Interviewer: The target is the ribonuclease P protein component from Actinomycetota.
Target sequence: MQKILRLTKKSDFQETYHKGMASKNKFMVLIALKKENSGKTRVGYSLSKRLGTAVERNRTKRLLREVFKSKETKVKRGYDILIVARLPIKGKSFVETRDALVDVLKRAGLEEI
Starting binder sequence: SPEFKSLRFTYKNRFYIIVYSDKEDPEVFVVIDNDDEPEFLEVEDPEILEIGFKLLEEFLAKQ

Predicted complex (target, then binder):
């Protein structure tokens, strides 16, 4: 069982969005960069100030983080992933957010079977 | 197989990403890199959209 690590360094964000493969749905854009020689996946989050107050944005970020860690979310190893939250995700429940993440992972070819 | 693909371009010192597929209209995002975390904004400016869509058309025509 692999933990999902956090992507936090500015340079790692930049490498991911400059080089990664992008996918999208109504709720988010997912950008993923394969990391050779890594057995781990790291996830970073981009939340525009249009998504609300700092409190609201932090809630959305925490929710995405918890959804990514849930047993129902199976992600391939060895990627740096940037999740760009889109406005329609604002105020969504855990289940709605999970379904949105699973959908975009499937579109990106990152769902682990 | 991934459903979506992307094309990147720079215009007037800003970085853009076009996310596209064969089933949905392409969308263009600008990346704002002045914060700890990058901000992505959906582009609505017709001039930038025209540039991006022209670049995408040219790219696809070469495949």
């Amino acid at each position: 069982m692999q933990k999902i690590l956090r992507l936090t360094k500015k340079s790692d964000f930049q490498e991911t969005y400059h080089k990664g493969m992008a996918s999208k749905n109504k709720f988010m854009v997912l950008i993923a960069l394969k990391k050779e020689n890594s057995g781990k996946t790291r996830v970073g989050y981009s939340l525009s100030k249009r998504l609300g107050t700092a409190v609201e944005r932090n809630r959305t970020k925490r929710l995405l983080r918890e959804v990514f860690k849930s047993k129902e979310t199976k992600v391939k190893r060895g990627y740096d992933i940037l999740i760009v939250a889109r406005l329609p995700i604002k105020g969504k429940s855990f289940v709605e957010t999970r379904d949105a993440l699973v959908d975009v992972l499937k579109r990106a070819g990152l769902e682990e079977i | 197989s991934p459903e979506f693909k992307s094309l990147r371009f720079t215009y007037k010192n800003r970085f853009y990403i076009i996310v596209y597929s064969d089933k949905e209209d392409p969308e263009v995002f600008v990346v704002i890199d002045n914060d700890d975390e990058p901000e992505f904004l959906e582009v609505e400016d017709p001039e930038i959209l025209e540039i991006g869509f022209k670049l995408l058309e040219e790219f696809l025509a070469k495949q």
Every structure discussed here is model-generated, and every binding effect is a prediction scored from those modelled interfaces, not a measurement. The starting design is the first reference. The first mutant carries V19E and D36Y. In the binder, Val19 sits on strand 2 and packs against the target's Ala22 and Lys24, while Asp36, in a loop, lies at the fringe of Lys10 and Phe13. True or false: compared with the reference, this pair changes binding very little?

Designer: False; binding is predicted to deteriorate, and by a large margin, so the reference stays. The model gives no interface it trusts for this mutant, so new contacts can't be read. One plausible problem is that glutamate puts a charge where a greasy side chain had packed, but D36Y came along with it and the two effects can't be separated.

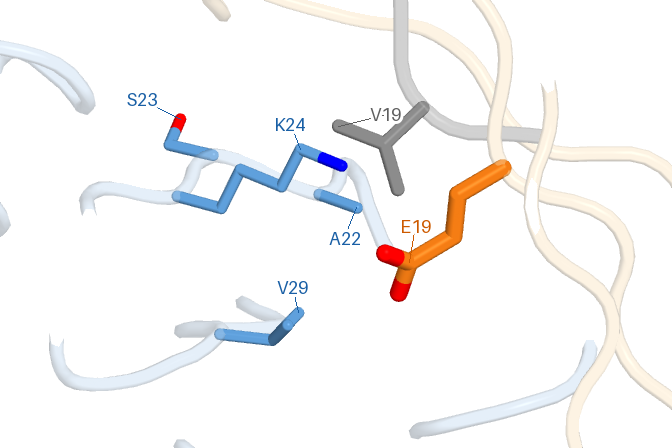
Close-up of V19E, with the old side chain in gray, the new one in orange and the target's Ala22, Ser23, Lys24 and Val29 in blue. Throughout, dashed lines are the polar contacts of just the one model drawn; a bond that most other predictions lack is treated as absent in the text.

Interviewer: The next mutant has a single edit, R8S. Arg8 is on the binder's strand 1. Its side chain hydrogen-bonds to the backbone of the target's Tyr17, His18 and Gly20, and it also packs on His18. We are deciding which designs to keep, so should this one bind worse than the reference?

Designer: No, about the same as the reference, according to the prediction, and the reference is kept. Ser8 has no steady contact with the target, so all those hydrogen bonds disappear from the model. Nearby, the binder's Phe4 shifts from Ser23 and Lys24 towards Met21 and Ala22, and the backbone of Glu3 gains a hydrogen bond to Ser23. Those new contacts may offset the loss. A residue with many contacts isn't always one the interface depends on.

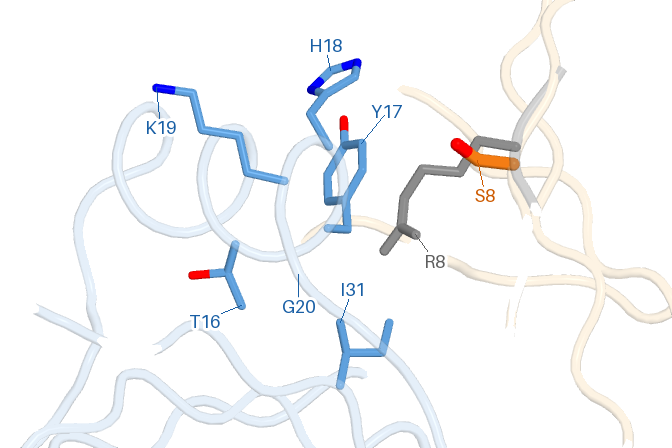
Close-up of R8S, with the target's Thr16, Tyr17, His18, Lys19, Gly20 and Ile31.

Interviewer: Now E37M. Glu37 is in a binder loop, packing on the target's Phe13 and forming a salt bridge with Lys61. What is the expected binding outcome?

Designer: Probably unchanged binding, so the reference stands. Met37 gives up the salt bridge but still packs on Phe13 and adds Lys10. Close by, the binder's Asp33 picks up a salt bridge with Lys10, and the backbone of Asn34 hydrogen-bonds to that same lysine. The likely reading is that a greasy side chain on Phe13 makes up for the lost charge pair.

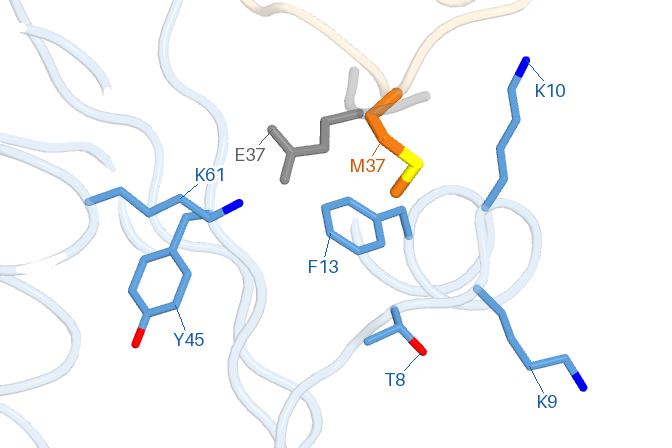
Close-up of E37M, with the target's Thr8, Lys9, Lys10, Phe13, Tyr45 and Lys61.

Interviewer: The following mutant combines E3Y, F4I and V31I. Glu3 is in a loop at the margin of the target's Arg107. Phe4, beside it, packs on Ser23, Lys24 and Arg107. Val31, on strand 3, packs on Tyr17. True or false: the three together leave binding much as it was?

Designer: False; binding is predicted to deteriorate, and the reference is unchanged. Tyr3 finds no steady contact, Ile4 is left with only Met21, and Ile31 keeps Tyr17. The clearest change is at position 4, where a smaller, non-aromatic side chain covers less of the target. That is suggestive only, because the three edits were not tested apart.

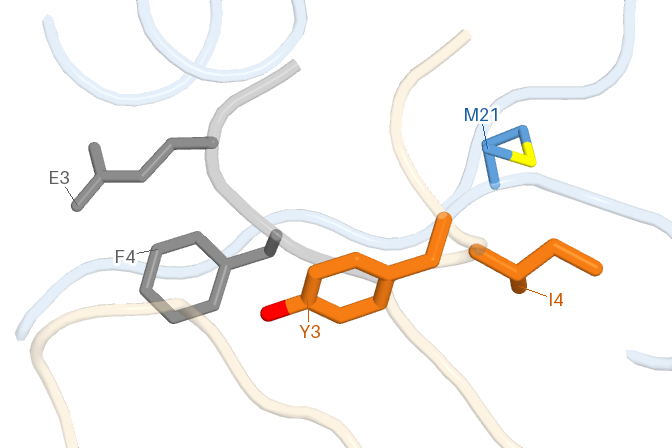
Close-up of F4I and E3Y, with the old binder laid onto the new pose and the target's Met21 drawn.

Interviewer: Next is F29Q on its own. Phe29 is on the binder's strand 3 and packs on the target's Val29. Should we expect this mutant to bind worse than the reference?

Designer: Yes, much worse than the reference, by prediction, so it isn't carried forward. Gln29 only grazes Val29 and Val84. The model also loses the packing of the binder's Glu27 on Lys24 and the salt bridge between Glu42 and Arg86. A polar side chain is probably a poor partner for two valines, and here no other edit shares the blame.

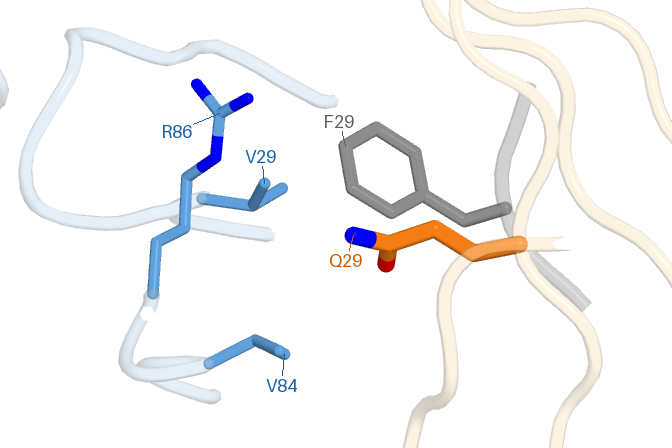
Close-up of F29Q, with the target's Val29, Val84 and Arg86.

Interviewer: The next mutant pairs F15K with D25E. Phe15, on strand 2, packs on the target's Tyr17 and His18. Asp25 is a loop residue at the edge of Lys24. What binding would you expect?

Designer: Probably diminished binding, with a large predicted drop, and the reference remains. No trustworthy interface comes out of the model. D25E keeps the negative charge, so F15K is the more drastic change: it swaps an aromatic ring facing Tyr17 and His18 for a charged chain. That makes it the likelier culprit, though the pair doesn't prove it.

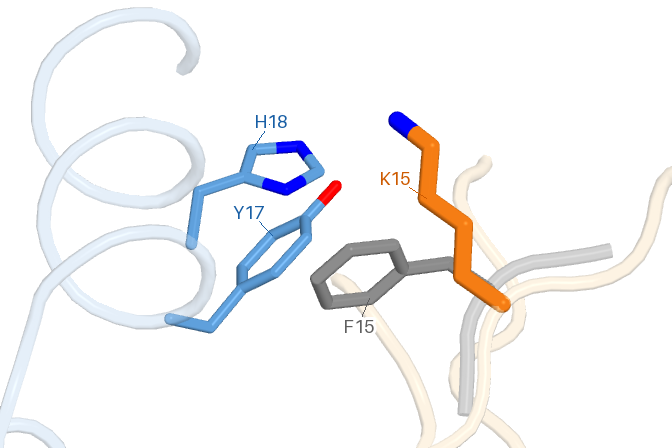
Close-up of F15K, with the target's Tyr17 and His18.

Interviewer: Then S6I with E27R. Ser6, on strand 1, sits at the periphery of the target's Gly20 and Ala22. Glu27, on strand 3, packs on Lys24 and makes salt bridges with Lys24 and Arg86. True or false: this mutant binds about as well as the reference?

Designer: False; binding is predicted to deteriorate sharply, and the reference holds. Again there is no reliable pose to read. Arginine at 27 would bring a positive charge up to a lysine and an arginine, so repulsion is a reasonable suspicion. S6I could also contribute.

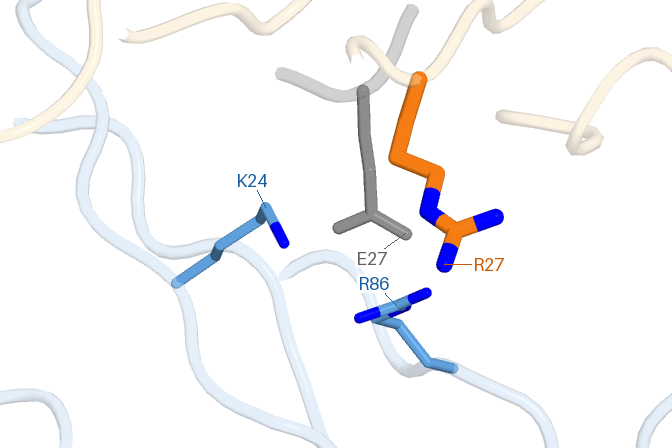
Close-up of E27R, with the target's Lys24 and Arg86.

Interviewer: The next mutant carries F4L, E24R and E39Y. Phe4 packs on the target's Ser23, Lys24 and Arg107. Glu24, in a loop, has a salt bridge with Arg107. Glu39, on strand 4, packs on Ser48. Would it bind worse than the reference?

Designer: Yes, far worse than the reference, in the model's estimate, so the reference is kept. The interface isn't predicted with any confidence. E24R would set arginine against Arg107, like charge against like, and F4L removes an aromatic ring. Either could hurt, and E39Y can't be cleared.

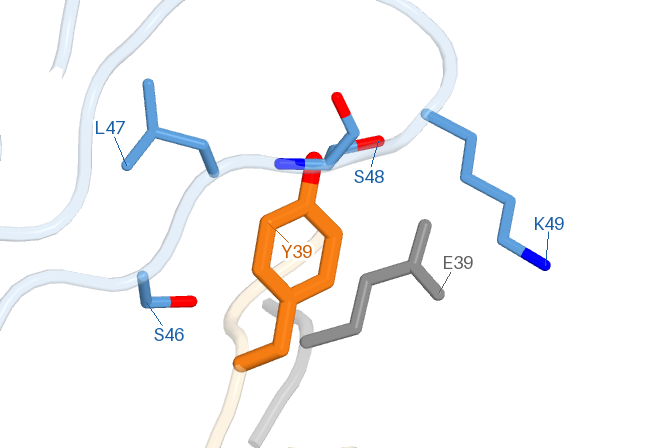
Close-up of E39Y, with the variant laid onto the earlier design's pose and the target's Ser46, Leu47, Ser48 and Lys49 drawn.

Interviewer: A single edit now, E42W. Glu42 is on the binder's strand 4 and forms a salt bridge with the target's Arg86. What is the expected outcome?

Designer: Probably diminished binding, so the reference stays. Trp42 packs on Arg50, and its backbone hydrogen-bonds to the same residue. The binder's Leu41 also packs there, and the side chain of Glu37 reaches the backbone of Tyr45. Against those gains, the salt bridge with Arg86 is gone, and Glu27 no longer packs on Lys24. The new contacts apparently don't repay the lost charge pairing.

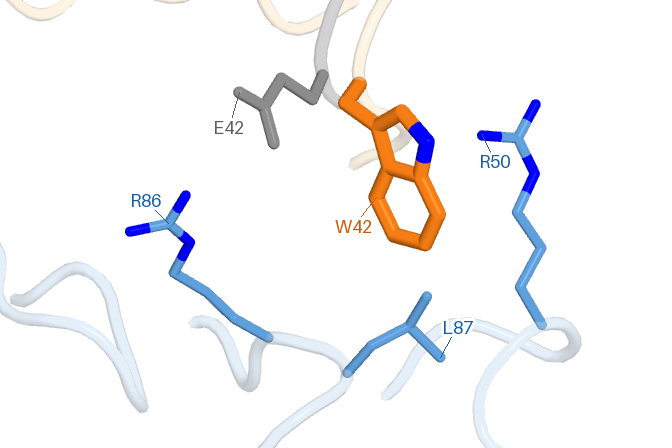
Close-up of E42W, with the target's Arg50, Arg86 and Leu87.

Interviewer: The next mutant has F15G, F40W and E42V. Phe15 packs on the target's Tyr17 and His18. Phe40, on strand 4, packs on Tyr17, Ile31, Ser46, Leu82 and Val84. Glu42 pairs with Arg86. True or false: binding hardly changes?

Designer: False; a large deterioration is predicted, and the reference is unchanged. There is no dependable pose. Glycine leaves nothing to cover Tyr17 and His18, valine can't pair with Arg86, and tryptophan is larger than the phenylalanine it replaces. Any of these could matter, and the mutant doesn't say which does.

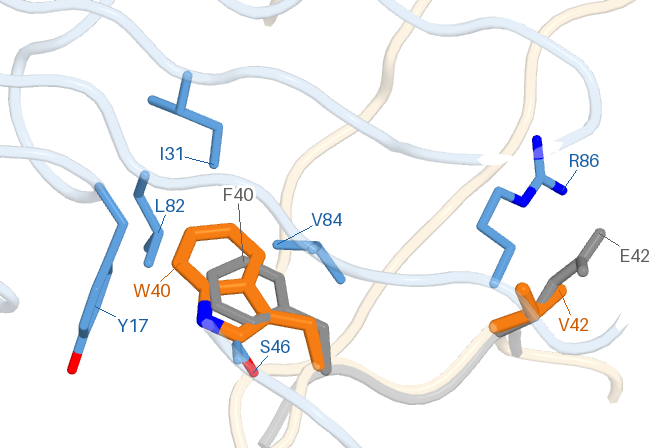
Close-up of F40W and E42V, with the variant laid onto the earlier design's pose and the target's Tyr17, Ile31, Ser46, Leu82, Val84 and Arg86 drawn.

Interviewer: Now F15T, F29E and D33W together. Phe15 packs on the target's Tyr17 and His18, and Phe29 on Val29. Asp33, in a loop, packs on Lys10 and Gln14 and hydrogen-bonds to Gln14 and Tyr17. Should it bind worse than the reference?

Designer: Yes, much worse than the reference, as predicted, and it is set aside. The model offers no interface worth reading. F29E puts a charge against a valine, and F29Q alone was already predicted to be very costly, so position 29 probably accounts for part of the loss. The shares of the other two edits are unknown.

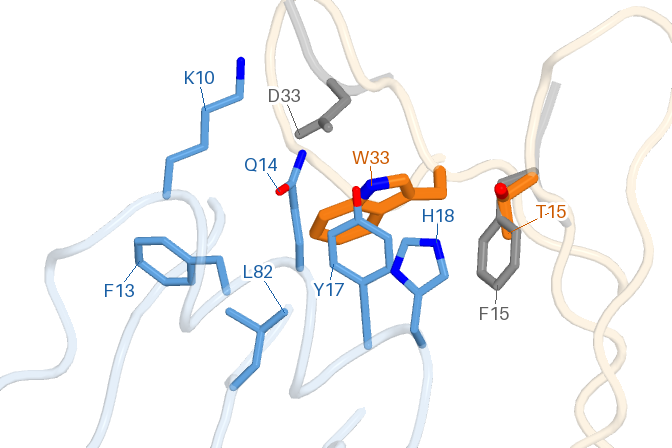
Close-up of D33W and F15T, with the variant laid onto the earlier design's pose and the target's Lys10, Phe13, Gln14, Tyr17, His18 and Leu82 drawn.

Interviewer: Back to strand 2 with V19I. Val19 packs on the target's Ala22 and Lys24. What is the expected binding outcome?

Designer: Probably improved binding, so this mutant becomes the reference. Ile19 keeps Ala22 and Lys24 and adds packing on Val29. The side chain stays greasy but is slightly larger, which likely lets it cover more of this patch.

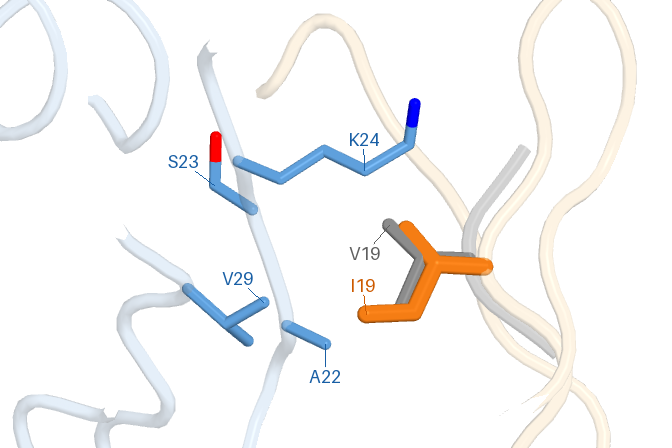
Close-up of V19I, with the target's Ala22, Ser23, Lys24 and Val29.

Interviewer: From that new reference, the next mutant takes K5G, L41H and I48T. Lys5, on strand 1, and Ile48, on the helix, have no steady contact with the target. Leu41, on strand 4, skims Ser48 and Arg50. True or false: binding stays about the same?

Designer: False; binding is predicted to improve, and all three edits are carried forward. Yet Gly5 and Thr48 still make no steady contact, and His41 skims the same two residues as before. Elsewhere, the binder's Phe4 gains packing on Arg107, while the side chain of Glu39 loses a hydrogen bond to the backbone of Lys49. The contacts don't really explain the gain, and it belongs to the trio as a whole.

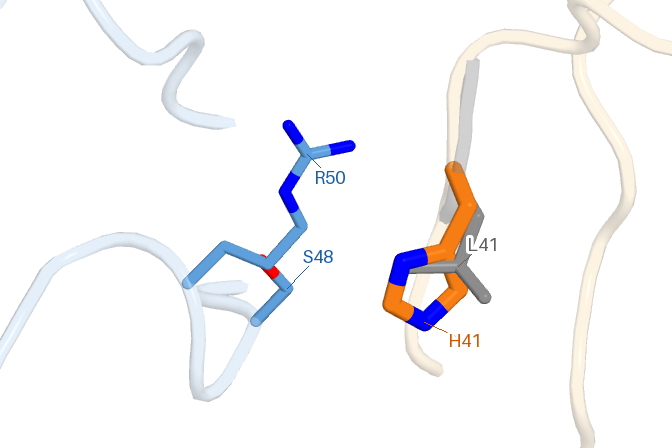
Close-up of L41H, with the target's Ser48 and Arg50.

Interviewer: The next mutant has F4I, E27N and F40Y. Phe4 packs on the target's Ser23, Lys24 and Arg107. Glu27 packs on Lys24 and has salt bridges with Lys24 and Arg86. Phe40 packs on Tyr17, Ile31, Leu82 and Val84. Would you expect weaker binding than the reference?

Designer: Yes, far weaker than the reference, by prediction, so the reference stays. No pose is reliable enough to describe. Asparagine gives up the negative charge that faces Lys24 and Arg86, and tyrosine takes a polar hydroxyl into a mostly greasy pocket. Both are plausible causes, as is the smaller side chain at position 4.

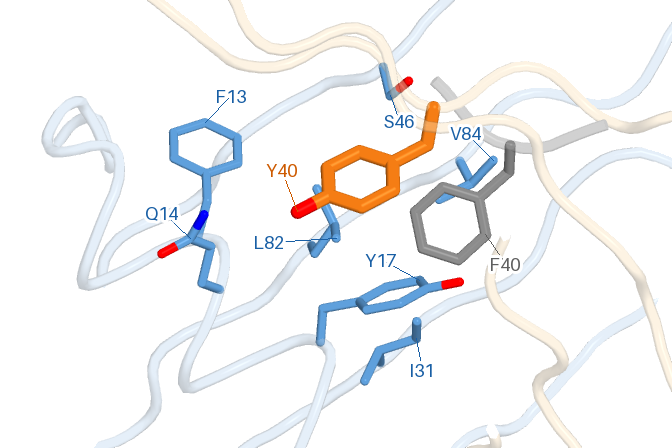
Close-up of F40Y, with the target's Phe13, Gln14, Tyr17, Ile31, Ser46, Leu82 and Val84.

Interviewer: Now E27R with N34D and D36N. Glu27 has the same packing and salt bridges as before. Asn34 and Asp36 are loop residues, the first near the target's Lys10, the second near Lys10 and Phe13, both with only marginal contact. What outcome do you expect?

Designer: Probably diminished binding, again by a large predicted margin, and the reference is kept. The model finds no convincing interface. This is the second mutant with E27R to fall this far, each time with different companions. That fits the idea of repulsion from Lys24 and Arg86, though E27R has never been tried alone.

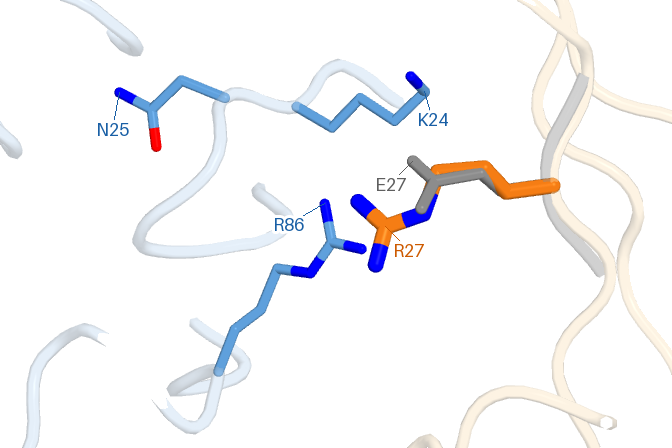
Close-up of E27R, with the variant laid onto the earlier design's pose and the target's Lys24, Asn25 and Arg86 drawn.

Interviewer: E27Q, then, as a single edit. Glu27 still packs on the target's Lys24 and pairs with Lys24 and Arg86. True or false: such a small change makes little difference?

Designer: False; binding is predicted to deteriorate, so glutamate stays in the reference. Gln27 still packs on Lys24 and hydrogen-bonds to Arg86, but both salt bridges are gone. Since glutamine is nearly the same size as glutamate, the missing negative charge is the likely reason.

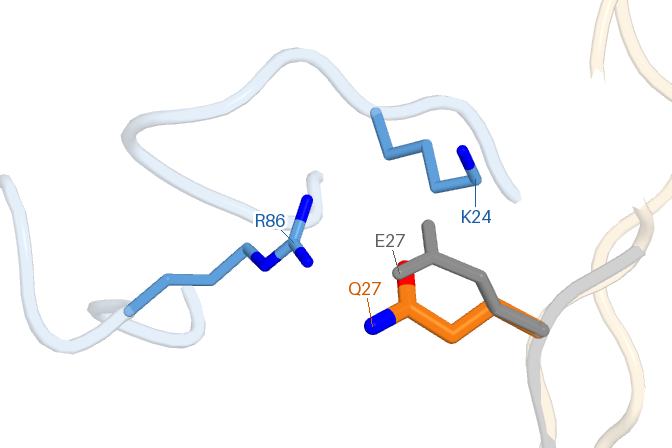
Close-up of E27Q, with the target's Lys24 and Arg86.

Interviewer: The next mutant pairs S6D with E39L. Ser6 lies at the rim of the target's Gly20 and Ala22, and Glu39 packs on Ser48. Should this one bind worse than the reference?

Designer: Yes, much worse than the reference, according to the prediction, and nothing is carried forward. Asp6 actually gains contacts: it packs on Ala22, and its side chain hydrogen-bonds to that residue's backbone. Leu39 only brushes Ser46, Leu47 and Ser48. Meanwhile Phe4 loses Ser23 and Arg107, and Ile17 loses Tyr17. The damage may come from that lost packing, but the contacts don't show which edit causes it.

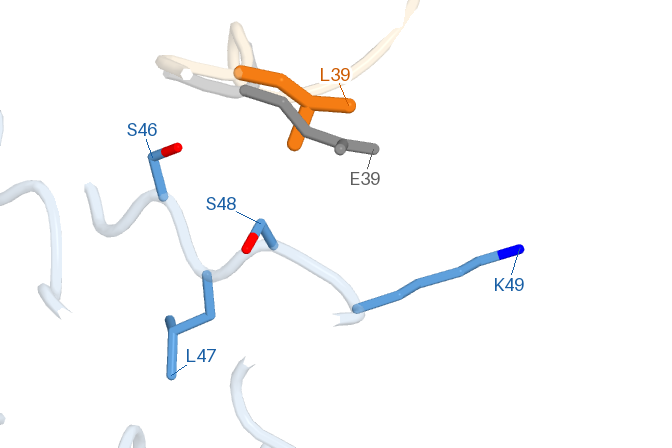
Close-up of E39L, with the target's Ser46, Leu47, Ser48 and Lys49.

Interviewer: Next come F15Y and E37I. Phe15 packs on the target's Tyr17 and His18. Glu37 packs on Phe13 and Tyr45 and has its salt bridge with Lys61. What is the expected binding outcome?

Designer: Probably improved binding, so this mutant is the new reference. Tyr15 keeps both of its partners. Ile37 loses Tyr45 and the salt bridge, but holds Phe13 and adds Ser46. Around them, Ile19 reaches Ser23, Asp33 packs on Tyr17 instead of Gln14, and the backbone of Asp35 hydrogen-bonds to Lys10. Position 15 stays aromatic and position 37 turns greasy, which probably suits their neighbors, but the credit belongs to the pair.

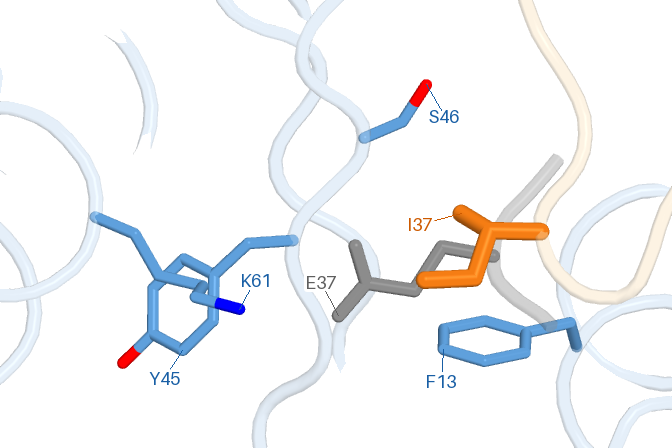
Close-up of E37I, with the target's Phe13, Tyr45, Ser46 and Lys61.

Interviewer: From there, V28I. Val28 is on the binder's strand 3 and has no steady contact with the target. True or false: binding changes very little?

Designer: True, as far as the prediction goes, and the reference keeps its valine. Ile28 makes no steady contact either. Adding a little bulk away from the interface gives the target nothing new to hold.

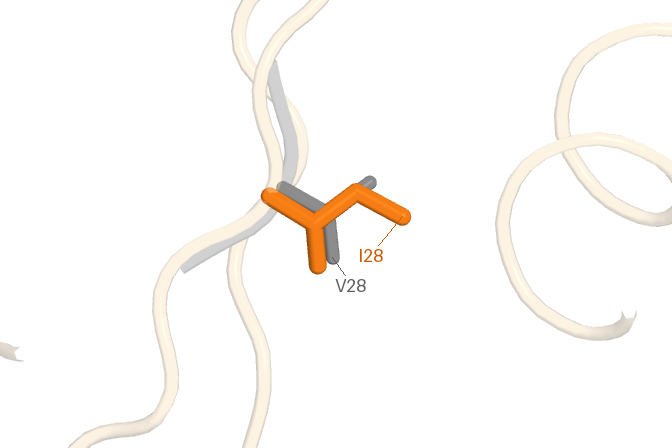
Close-up of V28I, where no target residue is close enough to be drawn.

Interviewer: Which design stands at the end?

Designer: The one carrying V19I, K5G, L41H, I48T, F15Y and E37I. It is predicted to bind far better than the starting design, though whether it really binds is unknown.
Final binder sequence: SPEFGSLRFTYKNRYYIIIYSDKEDPEVFVVIDNDDIPEFHEVEDPETLEIGFKLLEEFLAKQ

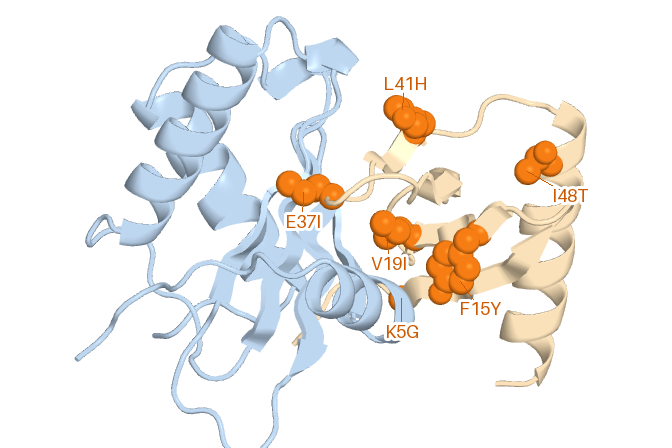
The whole modelled complex, with the target in pale blue, the binder in pale orange and the side chains that differ from the start as orange spheres.

Interviewer: So what does this target want from a binder?

Designer: The predictions favor two things: greasy or aromatic side chains over its hydrophobic patches, and negative charge facing its basic residues.

On the greasy side, position 19 wants a branched aliphatic side chain against Ala22, Lys24 and Val29, and isoleucine beats valine in a clean test. Position 29 wants phenylalanine near Val29, since glutamine alone is predicted to be very costly. Position 15 seems to want an aromatic ring on Tyr17 and His18: tyrosine is in a favored pair, while lysine, glycine and threonine all appear in failing mixtures. Phenylalanine at 4 and 40 looks worth keeping, but its replacements were only tried in company.

On the charged side, glutamate at 27 serves Lys24 and Arg86, and glutamate at 42 serves Arg86. Single edits support both. Glutamate at 24, facing Arg107, follows the same logic with weaker evidence.

Some positions are more forgiving. Position 37 can trade its charge for a greasy side chain on Phe13, and Arg8 can become serine with little predicted change, despite its many hydrogen bonds.

What to avoid is polar or charged side chains against the valines, and loss of negative charge opposite Lys24 and Arg86. Arginine there looks worse still, though it was never isolated. And the helpful trio at 5, 41 and 48 is a reminder that contacts alone don't explain every predicted gain.